Mutating a minibinder against a DUF3783 domain-containing protein

The target is a DUF3783 domain-containing protein from Monoglobus pectinilyticus: MKPIILLYNVKEEKYNRMKPVLGLMGIKVKLVDNGSLGDKVEYIAWPEEYANEKEPAVLYSNDIDFEFMLLCGLSKSDLDKVLNFMKKNKISISAKAMLTDTNRRWSFIKLIHEIDAERKAISGKNI

The starting minibinder is: MIIEEIKKNYRLILIYELEDGVIIVLFYKDGSKDIIKLKFNKDGLILPELEEDEKYYLFIFFD

A model of the two together, with the target as the first chain:
Amino acid sequence: MKPIILLYNVKEEKYNRMKPVLGLMGIKVKLVDNGSLGDKVEYIAWPEEYANEKEPAVLYSNDIDFEFMLLCGLSKSDLDKVLNFMKKNKISISAKAMLTDTNRRWSFIKLIHEIDAERKAISGKNI
Amino acid sequence: MIIEEIKKNYRLILIYELEDGVIIVLFYKDGSKDIIKLKFNKDGLILPELEEDEKYYLFIFFD
Repeated sequence: MKPIILLYNVKEEKYNRMKPVLGLMGIKVKLVDNGSLGDKVEYIAWPEEYANEKEPAVLYSNDIDFEFMLLCGLSKSDLDKVLNFMKKNKISISAKAMLTDTNRRWSFIKLIHEIDAERKAISGKNI
Repeated sequence: MIIEEIKKNYRLILIYELEDGVIIVLFYKDGSKDIIKLKFNKDGLILPELEEDEKYYLFIFFD
């Protein structure tokens, strides 16, 4: 699968800075809108490959308060390049996750709620 | 260690930024978790020195 980063609830200026640079690295960057939250994450990432998994469009409201970045199909080299680029350019997105074989089959809304729950559990402890 | 006996069974993989690196938290489907700490260098992230089995797991989930 081609490497792609999905951004949700991320400020447009960060998207505009990330897309062209990561595109030169062969990494696609895509904004996820509220109309897609009911879709399976793998369909959002690779709609041509998973066209049979399209769900009916349902508008969800955003109920999370953090920017979210999902890394899909990145190699270790890709991950190193992306995180280093963001650090050097002072682009911060507080919630970052990688797509897994389990969560790629979830709806995007389920994914962000699972991440929100884990983030809240960790915020009561110093990492 | 036999490759076909190693399974990636992650519910979530979260990345937390540190000043000089990242923490990766691996949440397994059974409710257990592992924590990996990686350090930045001038060329990118470096992996810590790990036992062979730990290095192999990192390779598998970064494919």

Every structure and outcome here is a prediction, and none comes from a binding measurement.

Step 1 mutates the starting binder, our first baseline: L to A at position 14, E to P at 19 and F to Y at 40. L14 rests on target A97 and I115, E19 has a backbone hydrogen bond with target K87, and F40 lies against target L83 and K87. Predicted binding is about the same, so the baseline stays. All three positions lose most or all of their contact, but the binder shifts and finds backbone hydrogen bonds with target T100 and D101, which may compensate.

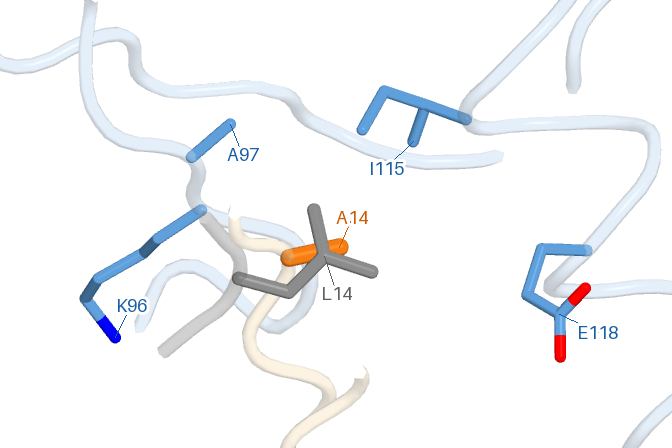
L to A at position 14, with the old side chain gray, the new one orange and target K96, A97, I115 and E118 blue. The close-ups each come from a single predicted structure, whose polar contacts are dashed; some don't hold up in repeat predictions, and the text doesn't count them.

Step 2 tries L to V at position 18, E to M at 19 and L to V at 45. L18 has no lasting target contact, E19 bonds to target K87, and L45 leans on target D80. The modelled interaction gets weaker, and the mutations are dropped. The binder can no longer be placed reliably, so the cause is unclear.

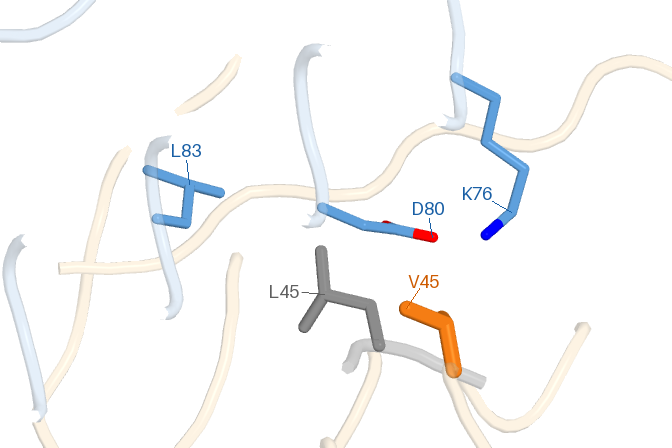
L to V at position 45, overlaid on the baseline pose beside target K76, D80 and L83.

Step 3 changes only the noncontacting strand residue, L to Q at position 18. Expected affinity holds level, and the baseline stands. Glutamine does not engage the target either, which probably explains the tolerance.

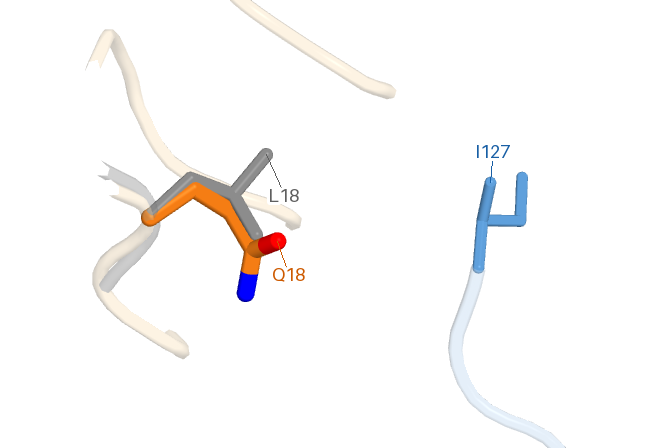
L to Q at position 18, with target I127.

Step 4 combines Y to T at position 10, I to L at 13 and F to E at 62. Y10 touches target T100 and has backbone hydrogen bonds with T100 and T102. I13 pairs its backbone with target M98 and contacts M98 and T100, while F62 covers target K76 and L79. The set is predicted to improve binding and becomes the baseline. T10 and L13 keep the backbone bonds but stop pressing on T100, and E62 leaves the interface. Binder I60 now reaches target M98, and F61 reaches target S75 and K76. Better seating of this helix may explain the gain, though no single mutation can be credited.

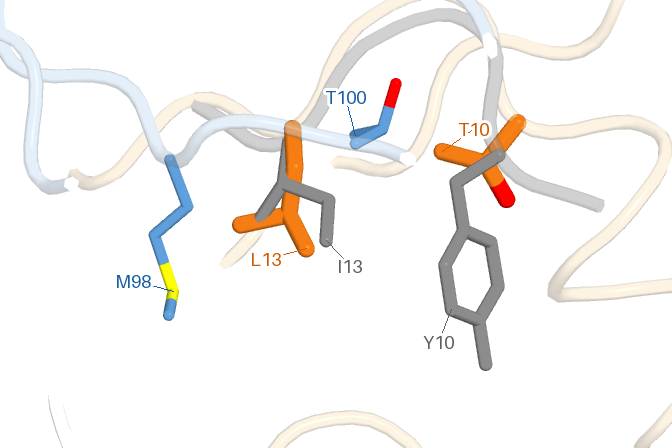
I to L at position 13 and Y to T at position 10, with target M98 and T100.

Step 5 makes I to S at position 35, a strand site without stable target contact. The modelled interaction is essentially unchanged, and I35 stays. Serine also makes no contact, and binder F61 loses its touch on target S75 at no evident cost.

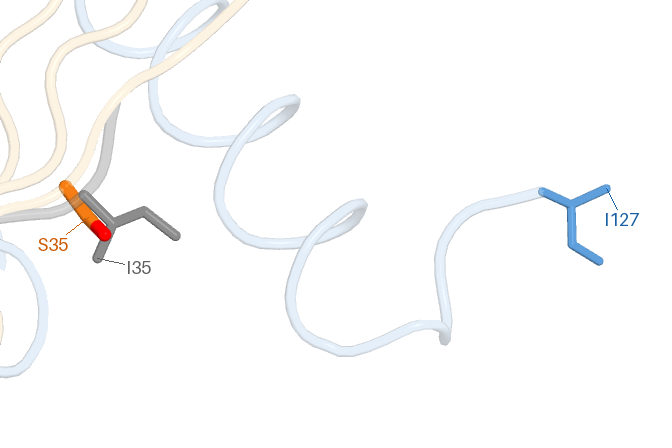
I to S at position 35, with target I127.

Step 6, Y to G at position 57, removes a side chain that lies against target K76 and hydrogen bonds to it. Predicted binding hardly moves, and the baseline is retained. Glycine replaces neither contact, suggesting that they contribute little.

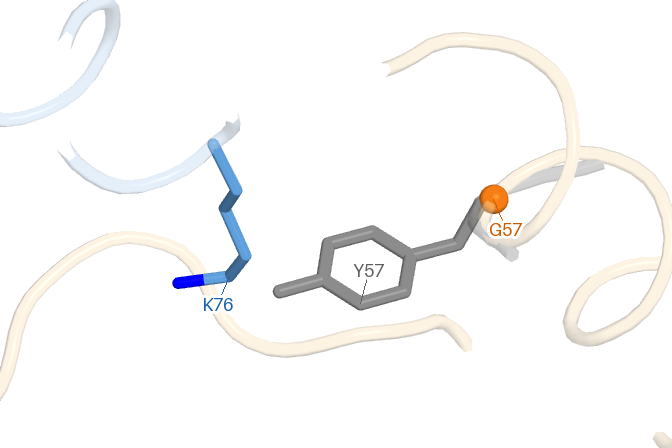
Y to G at position 57, with target K76.

Step 7 introduces R to K at position 11, L to D at 12 and F to M at 61. R11 rests on target W106, forms salt bridges with E114 and E118, and has a backbone bond with N103. L12 also contacts target W106, E114 and E118, while F61 touches target S75, K76, L79 and M98. The combination is expected to reduce affinity sharply and is discarded. No reliable bound arrangement emerges. Aspartate plausibly puts a repelling charge beside the glutamates, and lysine may bridge them less well than arginine, but the effects cannot be separated.

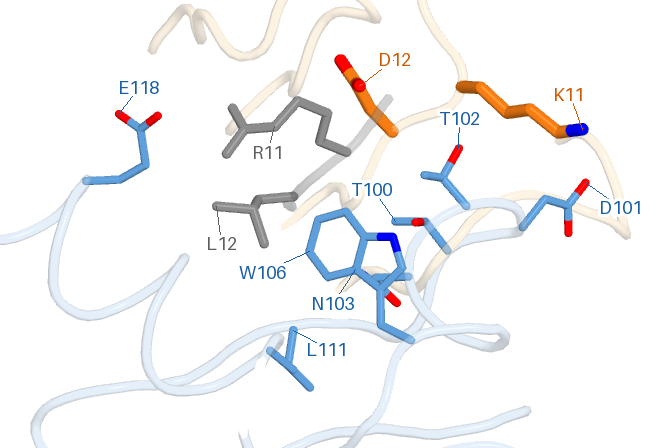
R to K at position 11 and L to D at position 12, overlaid on the baseline pose near target N103, W106, L111 and E118.

Step 8 pairs L to I at position 13 with G to K at 44. L13 contacts and backbone-pairs with target M98, and G44 has a backbone bond with target N84. The modelled interaction gets stronger, and both mutations carry forward. The restored I13 regains target T100. K44 only grazes target D80 and N84, but neighboring binder D43 now bonds to N84 and forms a salt bridge with target K88. Either region could supply the gain.

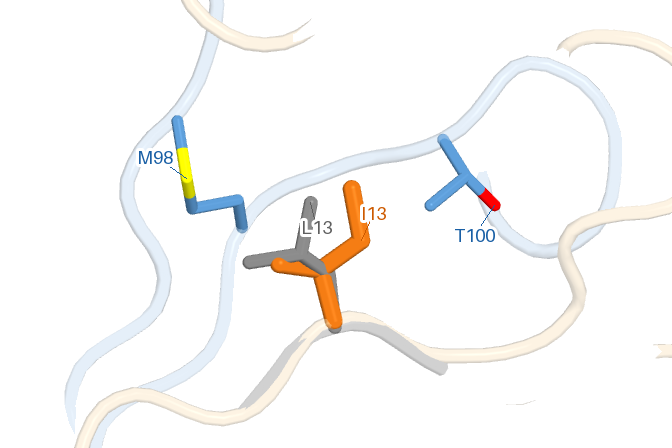
L to I at position 13, with target M98 and T100.

Step 9 tests F to V at position 40, where the ring sits on target L83. Expected affinity is similar, so F40 remains. Valine makes no lasting contact, implying that the ring's contact is dispensable here.

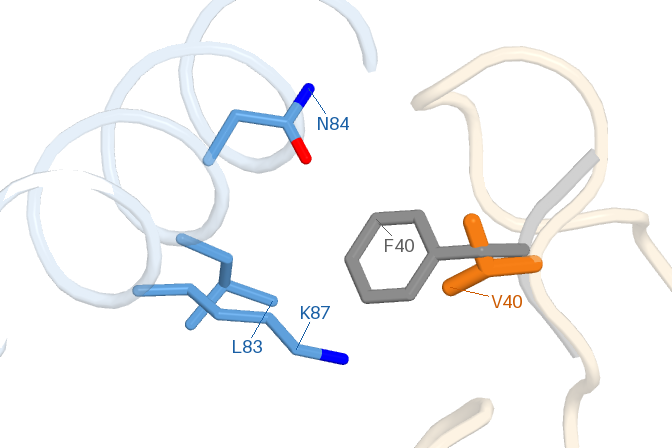
F to V at position 40, with target L83, N84 and K87.

Step 10, I to V at position 13, shortens the side chain lying on target M98 and T100. No clear change in binding is predicted, and I13 stays. Valine preserves both contacts and the backbone pairing, perhaps because it branches close to the backbone as isoleucine does. Binder D43 loses its bond with target N84.

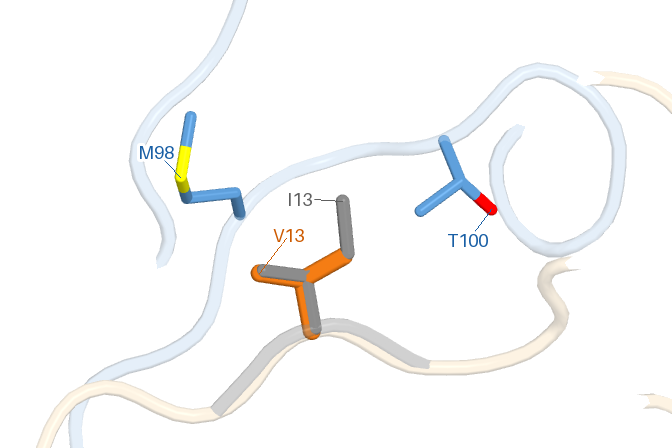
I to V at position 13, with target M98 and T100.

Step 11 applies Y to V at position 16, K to D at 29 and F to H at 40. The old residues touch target I122, T102 and L83, respectively. This is predicted to impair binding severely, and the baseline stays. V16 loses I122, H40 merely brushes target K87, and D29 adds a hydrogen bond to T102. Binder L14 and E17 also stop resting on target A97 and K96. Since losing the ring's contact was tolerated in step 9, looser packing along the first strand is a reasonable suspect.

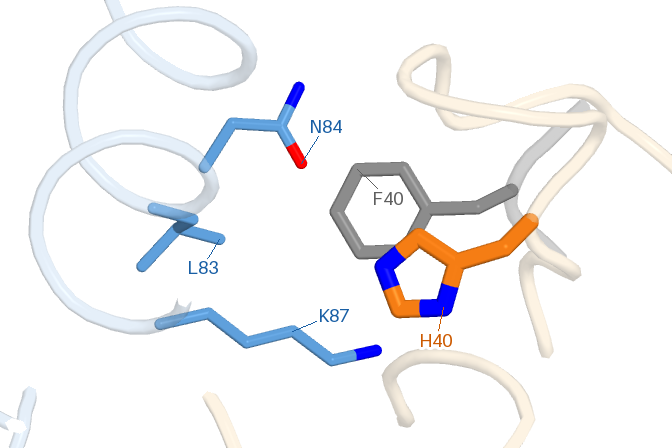
F to H at position 40, with target L83, N84 and K87.

Step 12 makes L to K at position 58, a helix site with no persistent target contact. The mutation is expected to enhance affinity and joins the baseline. K58 makes no contact either, and the salt bridge from binder D43 to target K88 disappears, as does some packing on target K76 and L79. The contacts do not explain the gain, although lysine might suit an exposed helix surface better than leucine.

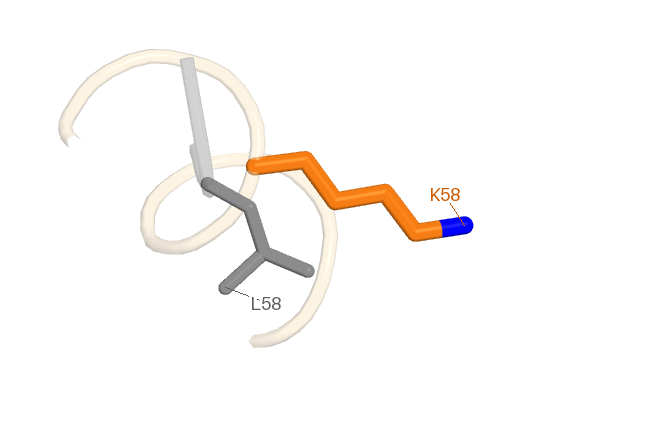
L to K at position 58, with no target residue near enough to show.

Step 13 brings I to L at position 6, T to Y at 10 and L to Y at 38. Only T10 engages the target, through a backbone bond with T102. The modelled interaction gets much weaker, so none is kept. Y10 bonds to target T100 instead, L6 stays clear, and Y38 skims target K76. Binder K7 trades its salt bridge with target D101 for a backbone bond, and D43 loses its bond with target N84. The bulkier residues may disturb how the binder sits.

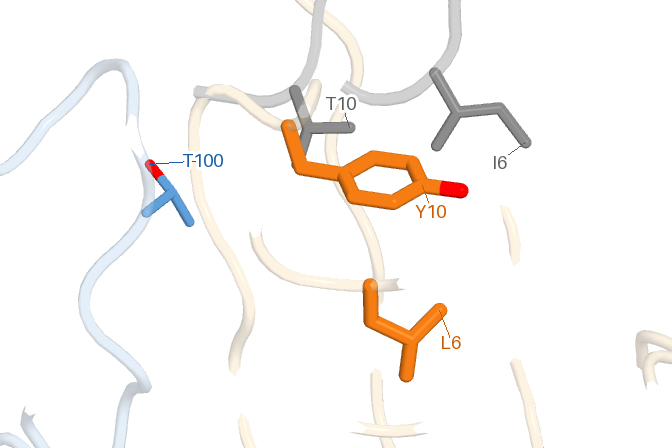
T to Y at position 10 and I to L at position 6, with target T100.

Step 14 couples L to Y at position 38 with F to W at 40. L38 is off the interface, and F40 in this baseline lies against target N84. The pair is predicted to impair binding and is set aside. Y38 makes no stable contact, while W40 spreads over target D80, L83 and N84. Binder D43 loses its bond with N84, possibly crowded by the larger ring.

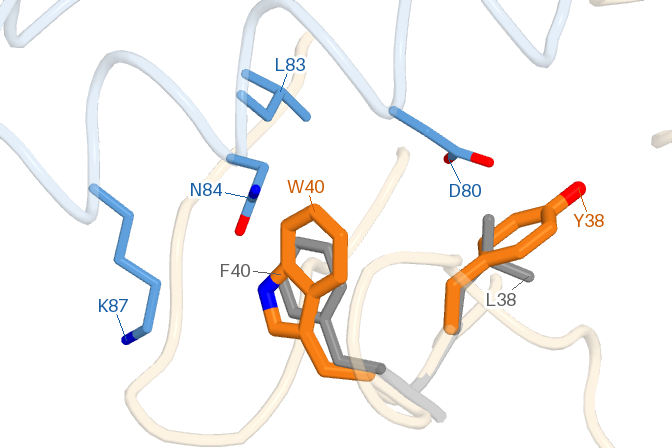
F to W at position 40 and L to Y at position 38, with target D80, L83, N84 and K87.

Step 15 uses F to W at position 40 with I to E at 60, replacing residues that touch target N84 and M98, respectively. Reduced affinity is expected, and the baseline holds. W40 covers target L83, N84 and K87, while E60 leaves M98, an unlikely partner for a charged group. The polar links from binder K7, E19 and D43 to target D101, K87 and N84 also vanish, which may add to the cost.

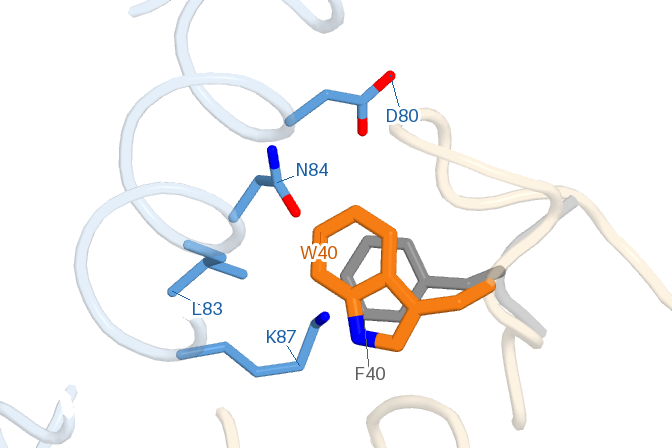
F to W at position 40, with target D80, L83, N84 and K87.

Step 16 joins T to Y at position 10 with F to W at 40. T10 bonds to target T102, and F40 touches target N84. The modelled interaction gets weaker, and neither mutation is adopted. Y10 switches to target T100, W40 contacts target D80, L83, N84 and K87, and the same polar links disappear as in step 15. Tryptophan's broader footprint seems a poor trade, although it is never tested alone.

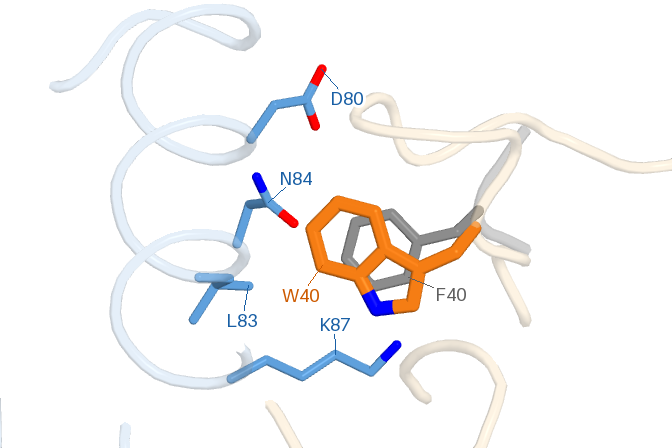
F to W at position 40, beside target D80, L83, N84 and K87.

Step 17 is L to I at position 45, where leucine has backbone hydrogen bonds with target K76 and D80. This mutation is predicted to impair binding greatly and is rejected. I45 instead contacts target L83 and bonds to N84, while binder D43 loses its bond with N84 and K7 its salt bridge with target D101. Branching nearer the backbone probably repositions this strand, which would also fit the valine in step 2.

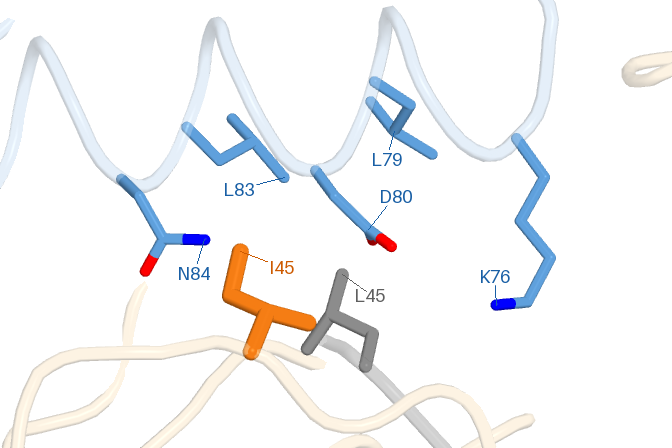
L to I at position 45, with target K76, L79, D80, L83 and N84.

The best design is the baseline from step 12, with a confidently modelled interface and far better predicted binding than the start. It carries Y to T at position 10, G to K at 44, L to K at 58 and F to E at 62.

Its sequence is: MIIEEIKKNTRLILIYELEDGVIIVLFYKDGSKDIIKLKFNKDKLILPELEEDEKYYKFIFED

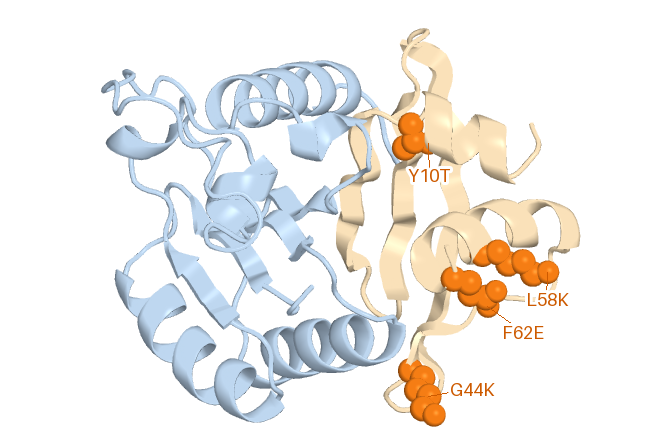
The final complex, with the target pale blue, the binder pale orange and side chains that differ from the start as orange spheres.

The predictions favor a binder strand that pairs with the backbone of target M98 and K96 through positions 13 and 15, with isoleucine or valine at 13. Along that strand, they favor keeping R11 for target E114 and E118, hydrophobic L12 and L14 for target W106, A97 and I115, aromatic Y16 for target I122, and acidic E17 for target K96. Around it, the favored binder has threonine at 10, leucine at 45, lysine at 58, and hydrophobic residues at 60 and 61 against target M98, K76 and L79. Binder positions 18, 35 and 57 tolerate the single mutations tried, and 40 accepts valine.

The clearest thing to avoid is isoleucine at binder position 45. On evidence from combined mutations only, the predictions also disfavor acidic residues at 12 or 60, a small side chain at 16, tyrosine at 10 and tryptophan at 40, even though that larger ring touches more of the target.